Student: The target is a nicotinamidase-related amidase from Actinomycetes.

Target sequence: MSTFSDRPNRALVVVDMQVGVVGGAYKIDEVTETIKDVVARARAADVPVVWVQDDDGDHRAGTPGGQLVEGLEPVAGEALVSKRYGDAFAETDLEDVLAARGVGRLVLVGAASEQCIRSTLHSAVIAGYDVDLVKGAHTTSDLSAYGMPEPSVVVGFMDLLAEHGMQWPGRRGRAVAPEDLDL

Starting minibinder: MFSEGEIRNLDAFDFLYPLSLQSWKHPELTKQDLLDELYRFAEVIGDDSQIEQMKSFIEALDEFRNS

Here is the predicted structure of the unmutated complex.
């Protein structure tokens, strides 16, 4: 399962679903609705939901861009972790939050696919977690002006990396459709 | 694609994403070209334990980029 023999639980980790991060992103309305559904399912199953917010620059607390997207907000008992780097584990309480909840397996949704999602997926699997990246529940902006592929291709690459590129002893990544999630 | 020194400083995850981008930028690269880079990577890091999994990635990448 994961490398954590004493951590049987899952957590849903929602990364950077903030106005300034996802405004105008590829298929943002559909992705947002998928994430809301996954959050509702996690809550119904008593699976912890852990929220991660970027608190840097135009996304810092108190700015319009730093606001969480309407309908994707923590409720009582759900942790909110602030980060200043792409990797949600970097210089944050995320590991402590997950450990306190006995978590060894993550379900990952949010933005941006090739940035904070990519970095967090990588760090989580290296640290020993199993991680399910949810297909259709992560997105990015159109950065083709900077030589990046179209957003649909970038999203597809992250699904491939999760499913095929994160196979380590005792832990792994997956790319999982919402209907196939085990919550 | 990557110099020998760059390969030694990468893990599998950090190798596969740049490879994906290169395969998109250079559609003339064959699946064998991508596999050759994988074998160079495994040789440089001195660790072939992930090679079958990474071959699976290259198969999926090739299928994706040709779809």
């Amino acid at each position: 399962m994961s490398t954590f023999s004493d951590r049987p639980n899952r957590a849903l980790v929602v990364v950077d679903m903030q106005v300034g991060v996802v405004g105008g992103a590829y298929k943002i309305d559909e992705v947002t609705e998928t994430i809301k559904d996954v959050v509702a399912r996690a809550r119904a199953a008593d699976v912890p939901v852990v929220w991660v917010q970027d608190d840097d620059g135009d996304h810092r607390a108190g700015t319009p861009g730093g606001q969480l997207v309407e309908g994707l907000e923590p409720v009582a008992g759900e942790a909110l972790v602030s980060k200043r780097y792409g990797d949600a584990f970097a210089e944050t309480d995320l590991e402590d939050v997950l450990a306190a909840r006995g978590v060894g397996r993550l379900v990952l949704v949010g933005a941006a696919s090739e940035q904070c999602i990519r970095s967090t997926l990588h760090s989580a699997v290296i640290a020993g977690y199993d991680v399910d990246l949810v297909k259709g529940a992560h997105t990015t902006s159109d950065l083709s002006a900077y030589g990046m592929p179209e957003p649909s291709v970038v999203v597809g690459f992250m699904d491939l990396l999760a499913e095929h590129g994160m196979q380590w002893p005792g832990r792994r990544g997956r790319a999982v459709a919402p209907e196939d999630l085990d919550l | 694609m990557f110099s020998e020194g760059e390969i030694r400083n990468l893990d599998a995850f950090d190798f596969l994403y740049p490879l994906s981008l290169q395969s998109w930028k250079h559609p003339e690269l064959t699946k064998q070209d991508l596999l050759d880079e994988l074998y160079r990577f495994a040789e440089v890091i001195g660790d072939d334990s992930q090679i079958e999994q990474m071959k699976s990635f290259i198969e999926a990448l090739d299928e994706f980029r040709n779809s």

Every structure and outcome here is computed rather than measured, so each effect on binding is at best a reasonable guess.

Is it favourable to change the binder's aspartate 11 to arginine and leucine 21 to proline?

Tutor: No, the prediction is unfavourable, so the start remains the running best. Binder Asp11 only grazes target His122 and Trp168, while Leu21 rests on target Pro149 and Phe157. The mutant cannot be placed reliably on the target. Proline may disrupt the binder's first helix, but the two edits cannot be judged separately.

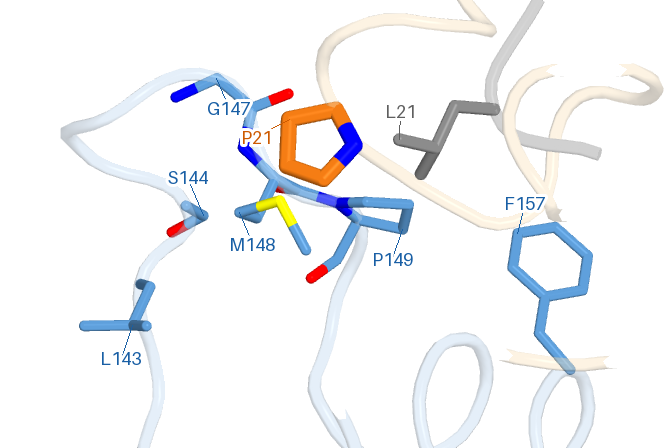
Leucine 21 to proline, overlaid on the earlier pose near target Pro149 and Phe157, with the old side chain gray, the new one orange and target residues blue. In every panel, a dashed line is a polar contact in that particular model; the description keeps to bonds found in a majority of the models.

Student: Does binding get worse or better with aspartate 11 to leucine and serine 56 to glutamine?

Tutor: Most likely neither, by the prediction, so both are set aside. Binder position 56 loses its hydrogen bond to target His164. Leu11 finds no lasting partner, but binder Asn9 reaches target Trp168 and Leu10 meets target His122 and Ile126, perhaps compensating.

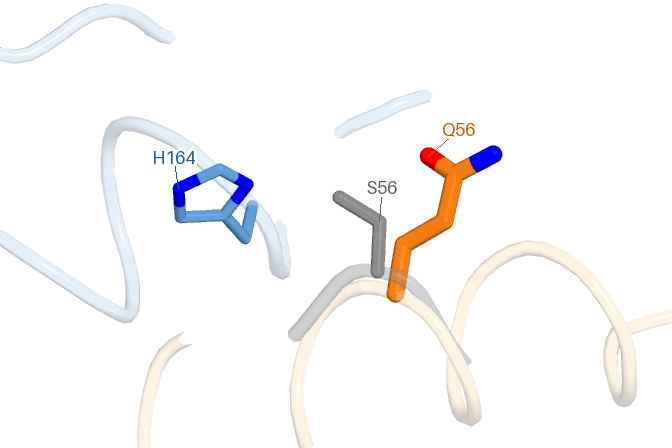
Serine 56 to glutamine, beside target His164.

Student: Does phenylalanine 13 to proline gain or lose affinity?

Tutor: It gains a great deal of predicted affinity and becomes the running best. In the first helix, binder Phe13 lies against target Arg118, His122, Leu161 and Met166, whereas proline sits against Gly165, Met166 and Trp168. A compact residue may fit this patch more easily than a large aromatic ring.

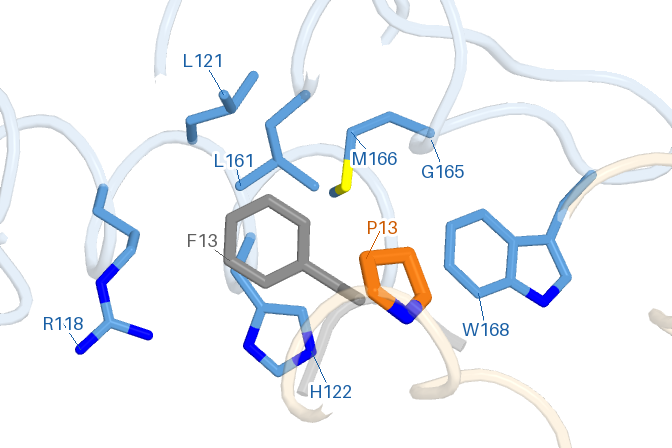
Phenylalanine 13 to proline, among target Arg118, His122, Met166 and Trp168.

Student: Hypothetically, would phenylalanine 57 to threonine make the binder worse or better?

Tutor: Far worse, as modelled. Binder Phe57, in the third helix, covers target Leu160, Leu161 and His164. With threonine no dependable arrangement emerges, plausibly because a small polar group cannot cover that largely hydrophobic surface.

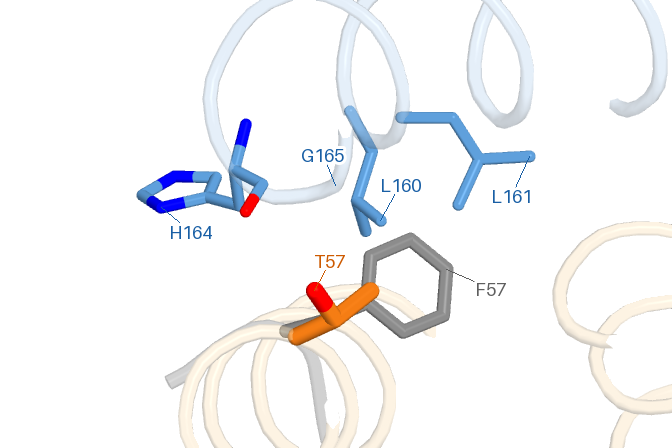
Phenylalanine 57 to threonine, near target Leu160, Leu161 and His164.

Student: Is serine 20 to arginine predicted to strengthen or weaken binding?

Tutor: It is predicted to weaken it sharply. Binder Ser20 sits against target Phe157, and the mutant's placement is uncertain. There is probably too little room for a long, charged side chain.

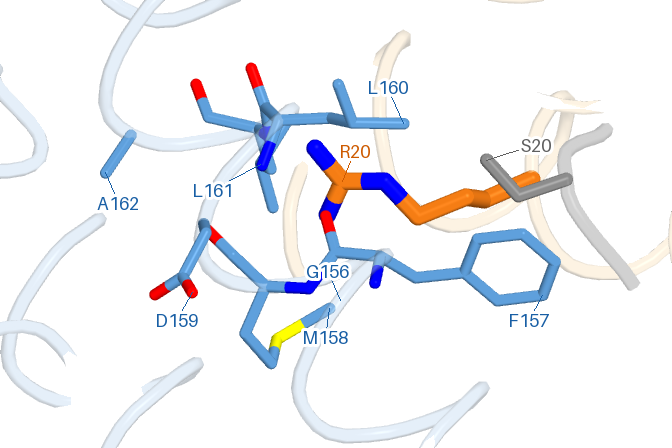
Serine 20 to arginine, overlaid on the earlier pose near target Phe157, Leu160 and Leu161.

Student: If the proline 13 to threonine mutant were built, would it beat the running best?

Tutor: Probably not; they are predicted to be even, and proline stays. Threonine gives up target Gly165 and Met166, keeps Trp168 and hydrogen bonds to His122, while binder Gln53 gains a bond to the backbone of target Met166. This suggests that small size or contact with Trp168 matters more than proline's rigidity.

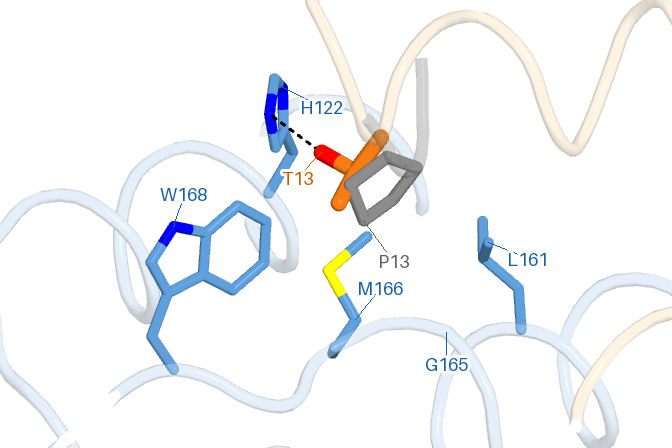
Proline 13 to threonine, near target His122, Met166 and Trp168.

Student: Is glutamine 53 to methionine a favourable edit?

Tutor: Yes, it is predicted to be favourable, and it is carried forward. Binder Gln53, in the third helix, hydrogen bonds to the backbone of target Gly165 and Gln167. Methionine instead lies along both and Met166, while binder Trp24 leaves target Gly147. Nonpolar packing may be worth more here than hydrogen bonds that water could also supply.

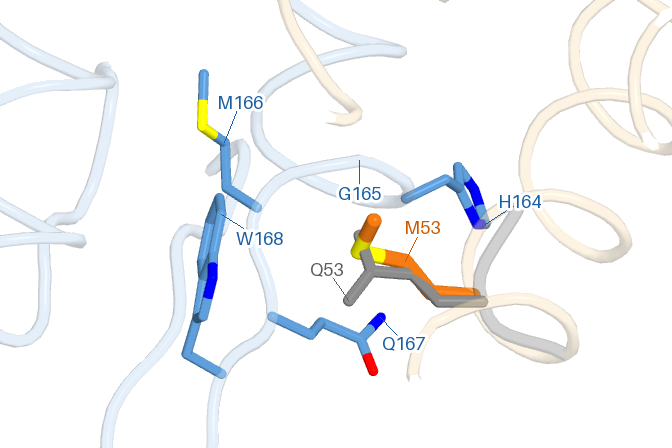
Glutamine 53 to methionine, alongside target Gly165, Met166 and Gln167.

Student: Does binding get worse or better with glycine 5 to glutamate?

Tutor: Better, according to the prediction, making this the running best. Neither residue at this binder loop position keeps in contact with the target. Elsewhere, binder Asp14 gains a salt bridge to target Arg118 and a hydrogen bond to His122, which binder Asp11 stops resting against. The benefit seems indirect, and how it arises is unclear.

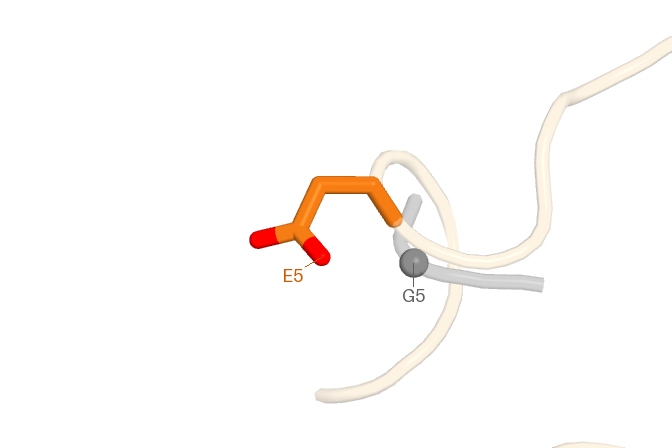
Glycine 5 to glutamate, with no target residue close enough to draw.

Student: Does serine 20 to phenylalanine, together with lysine 25 to serine, gain or lose affinity?

Tutor: It loses much of its predicted affinity. Binder position 25 has no stable target contact either way. Phe20 touches target Pro149, Val153 and Phe157, and binder Phe57 also reaches Phe157. However, binder Leu21 and Trp24 lose that ring, and Tyr17 loses target Met158. The added bulk may displace its neighbours, though the edit at 25 could contribute.

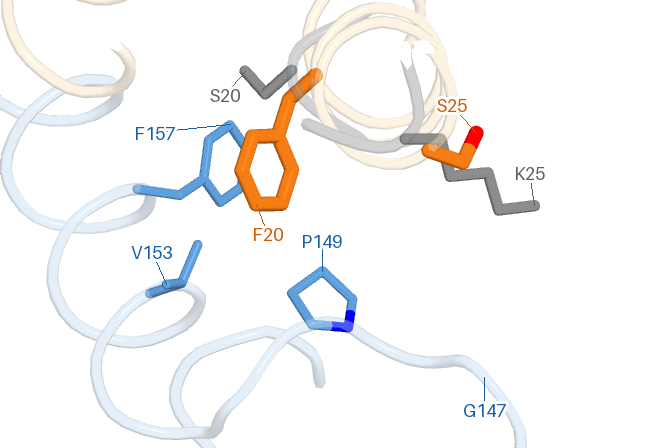
Serine 20 to phenylalanine and lysine 25 to serine, with target Pro149, Val153 and Phe157.

Student: Would alanine 60 to leucine make the binder worse or better?

Tutor: Much worse, in the prediction. Binder Ala60 tucks against target His164, and with leucine the complex has no convincing geometry. The gap presumably fits little more than a methyl group.

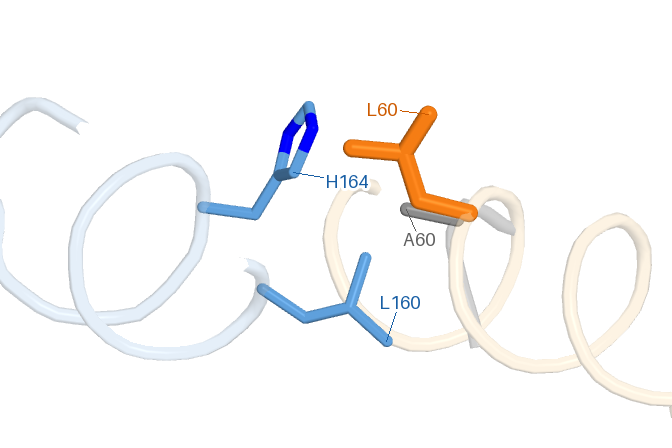
Alanine 60 to leucine, overlaid on the earlier pose beside target Leu160 and His164.

Student: Is phenylalanine 57 to leucine expected to strengthen or weaken binding?

Tutor: It is expected to weaken it greatly. Without the binder's ring over target Leu160, Leu161 and His164, the mutant has no reliable placement. Leucine is hydrophobic too, so that property alone appears insufficient.

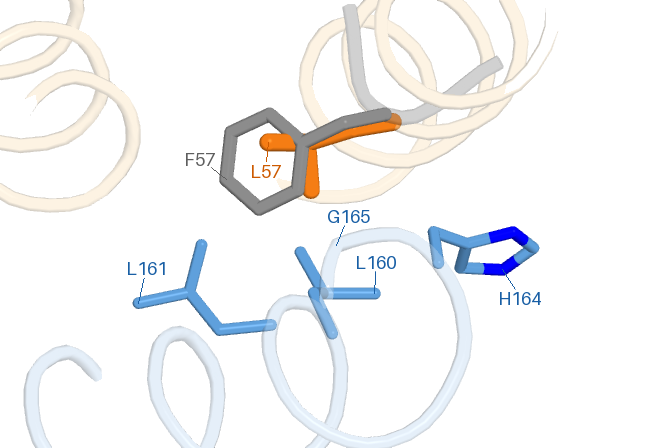
Phenylalanine 57 to leucine, near target Leu160, Leu161 and His164.

Student: Assuming the asparagine 9 to glycine mutant were built, would it beat the running best?

Tutor: Probably not; they are modelled as about even, so the running best stands. Neither residue in this binder loop holds on to the target, although binder Asp14 loses its salt bridge to target Arg118.

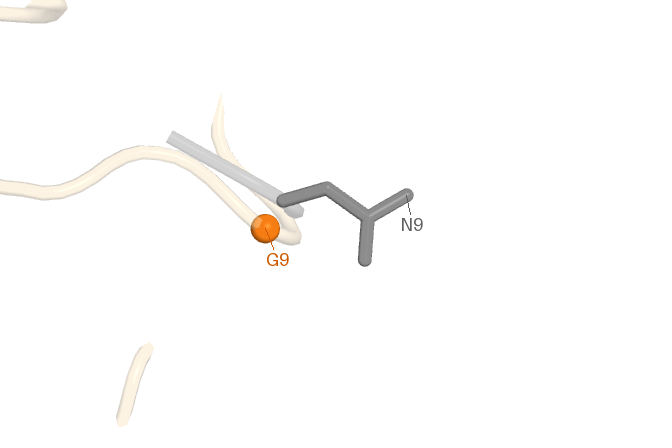
Asparagine 9 to glycine, with no target residue near enough to show.

Student: Is asparagine 9 to glycine favourable when paired with leucine 38 to alanine?

Tutor: Yes, the pair is predicted to be favourable, and both edits are kept. Since glycine alone is neutral, Ala38 in the binder's second helix seems to make the difference, at least alongside Gly9. Neither position steadily touches the target before or after, so the contacts do not explain the gain.

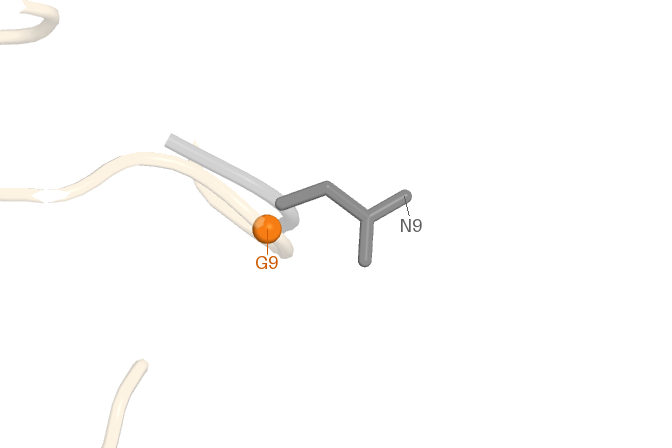
Asparagine 9 to glycine in the paired mutant, with no target residue within drawing range.

Student: Does binding get worse or better with leucine 61 to methionine and phenylalanine 64 to tyrosine?

Tutor: Worse, going by the prediction. Binder Leu61 presses on target Phe157 and Leu160, which methionine only brushes. Tyr64 keeps the old ring's contacts with target Val153, Gly156, Phe157 and Leu160 and adds a hydrogen bond to the Ser152 backbone. Binder Trp24 gains target Val153, but Tyr17 and Leu21 lose target Phe157. Looser packing around that ring may outweigh the gains, though neither edit can be singled out.

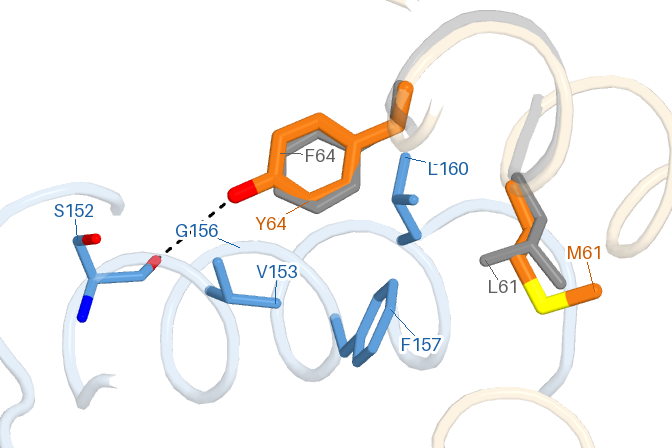
Leucine 61 to methionine and phenylalanine 64 to tyrosine, near target Ser152, Phe157 and Leu160.

Student: Does leucine 61 to arginine gain or lose affinity?

Tutor: It loses predicted affinity heavily, and the mutant's position on the target becomes uncertain. Replacing leucine against target Phe157 and Leu160 would probably bury a charge among hydrophobic side chains.

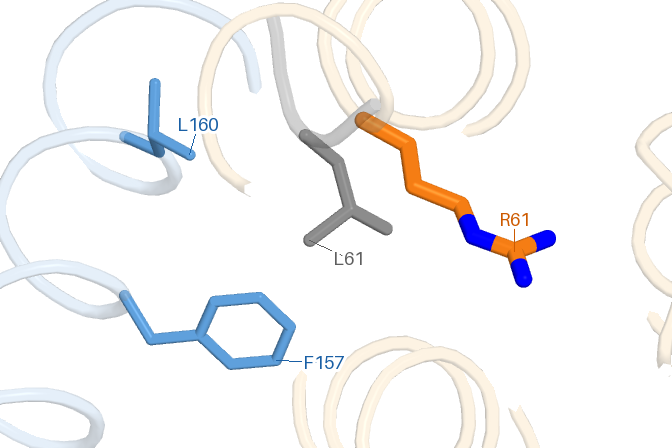
Leucine 61 to arginine, overlaid on the earlier pose beside target Phe157 and Leu160.

Student: Hypothetically, would tyrosine 17 to aspartate make binding worse or better?

Tutor: Far worse, as computed. Binder Tyr17 spans target Glu114, Arg118, Phe157 and Met158, while the mutant yields no trustworthy complex. Aspartate is probably too short to fill that space, and target Glu114 may repel it.

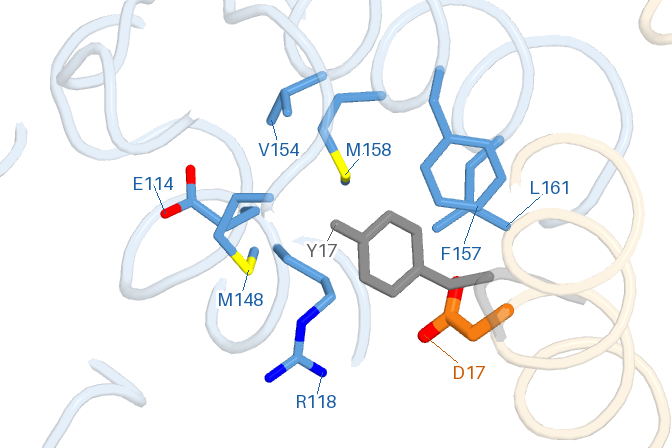
Tyrosine 17 to aspartate, among target Glu114, Arg118, Phe157 and Met158.

Student: Are glutamine 50 to phenylalanine and serine 56 to aspartate together predicted to strengthen or weaken binding?

Tutor: Neither; predicted binding stays about the same, and they are not kept. Binder position 50 still lies against target Trp168 but loses its hydrogen bond to the Gln167 backbone. Asp56 merely skims target His164, where serine makes a hydrogen bond. Those bonds seem dispensable, unless the new ring offsets their loss.

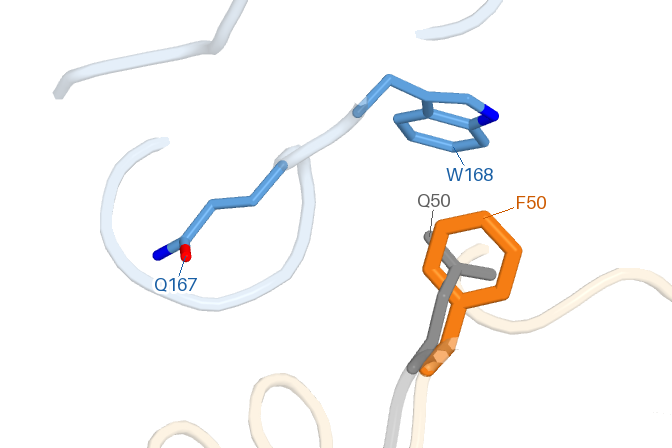
Glutamine 50 to phenylalanine, beside target Gln167 and Trp168.

Student: If built, would the phenylalanine 57 to isoleucine mutant beat the running best?

Tutor: Probably not; it is predicted to fall far short. Phenylalanine's seat on target Leu160, Leu161 and His164 gives way to an uncertain arrangement, as with threonine and leucine. The site seems to need a broad, flat ring.

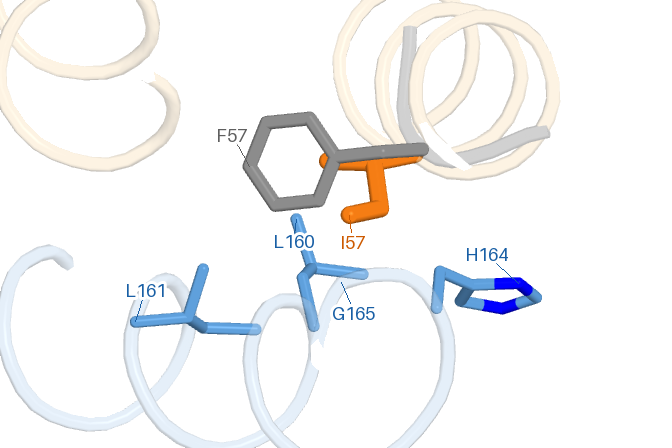
Phenylalanine 57 to isoleucine, overlaid on the earlier pose near target Leu160, Leu161 and His164.

Student: Which design is best overall?

Tutor: The one combining glycine 5 to glutamate, asparagine 9 to glycine, phenylalanine 13 to proline, leucine 38 to alanine and glutamine 53 to methionine. It is predicted to bind far better than the start, with a confidently modelled interface.

Its sequence: MFSEEEIRGLDAPDFLYPLSLQSWKHPELTKQDLLDEAYRFAEVIGDDSQIEMMKSFIEALDEFRNS

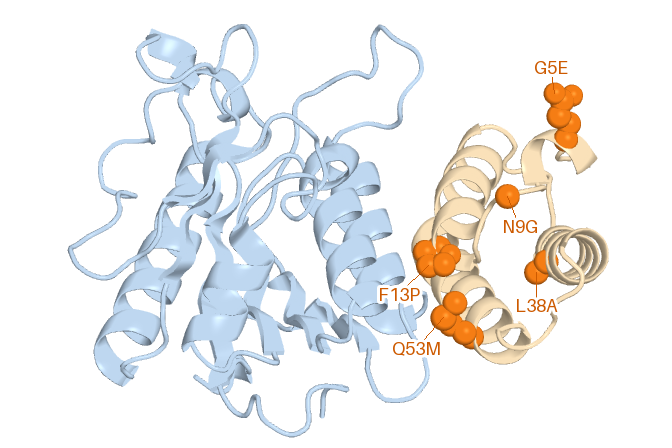
The whole final complex, with the target pale blue, the binder pale orange and side chains that differ from the start as orange spheres.

Student: What does this target want from a binder?

Tutor: The predictions favour close hydrophobic packing around target Phe157, Leu160 and Leu161. The binder supplies it through aromatic Tyr17 and Phe57 and nonpolar Leu61, supported by Leu21, Trp24 and Phe64. They also favour small residues at binder positions 20 and 60, compact proline or threonine at 13, and methionine at 53 along target Gly165 to Gln167. Binder Asp14 pairing with target Arg118 and His122 may help, though individual polar contacts appear less decisive.

They argue against added bulk at binder positions 13, 20 and 60, charge at 17, 20 or 61, losing the ring at 57, and new contacts that come at the cost of packing around target Phe157.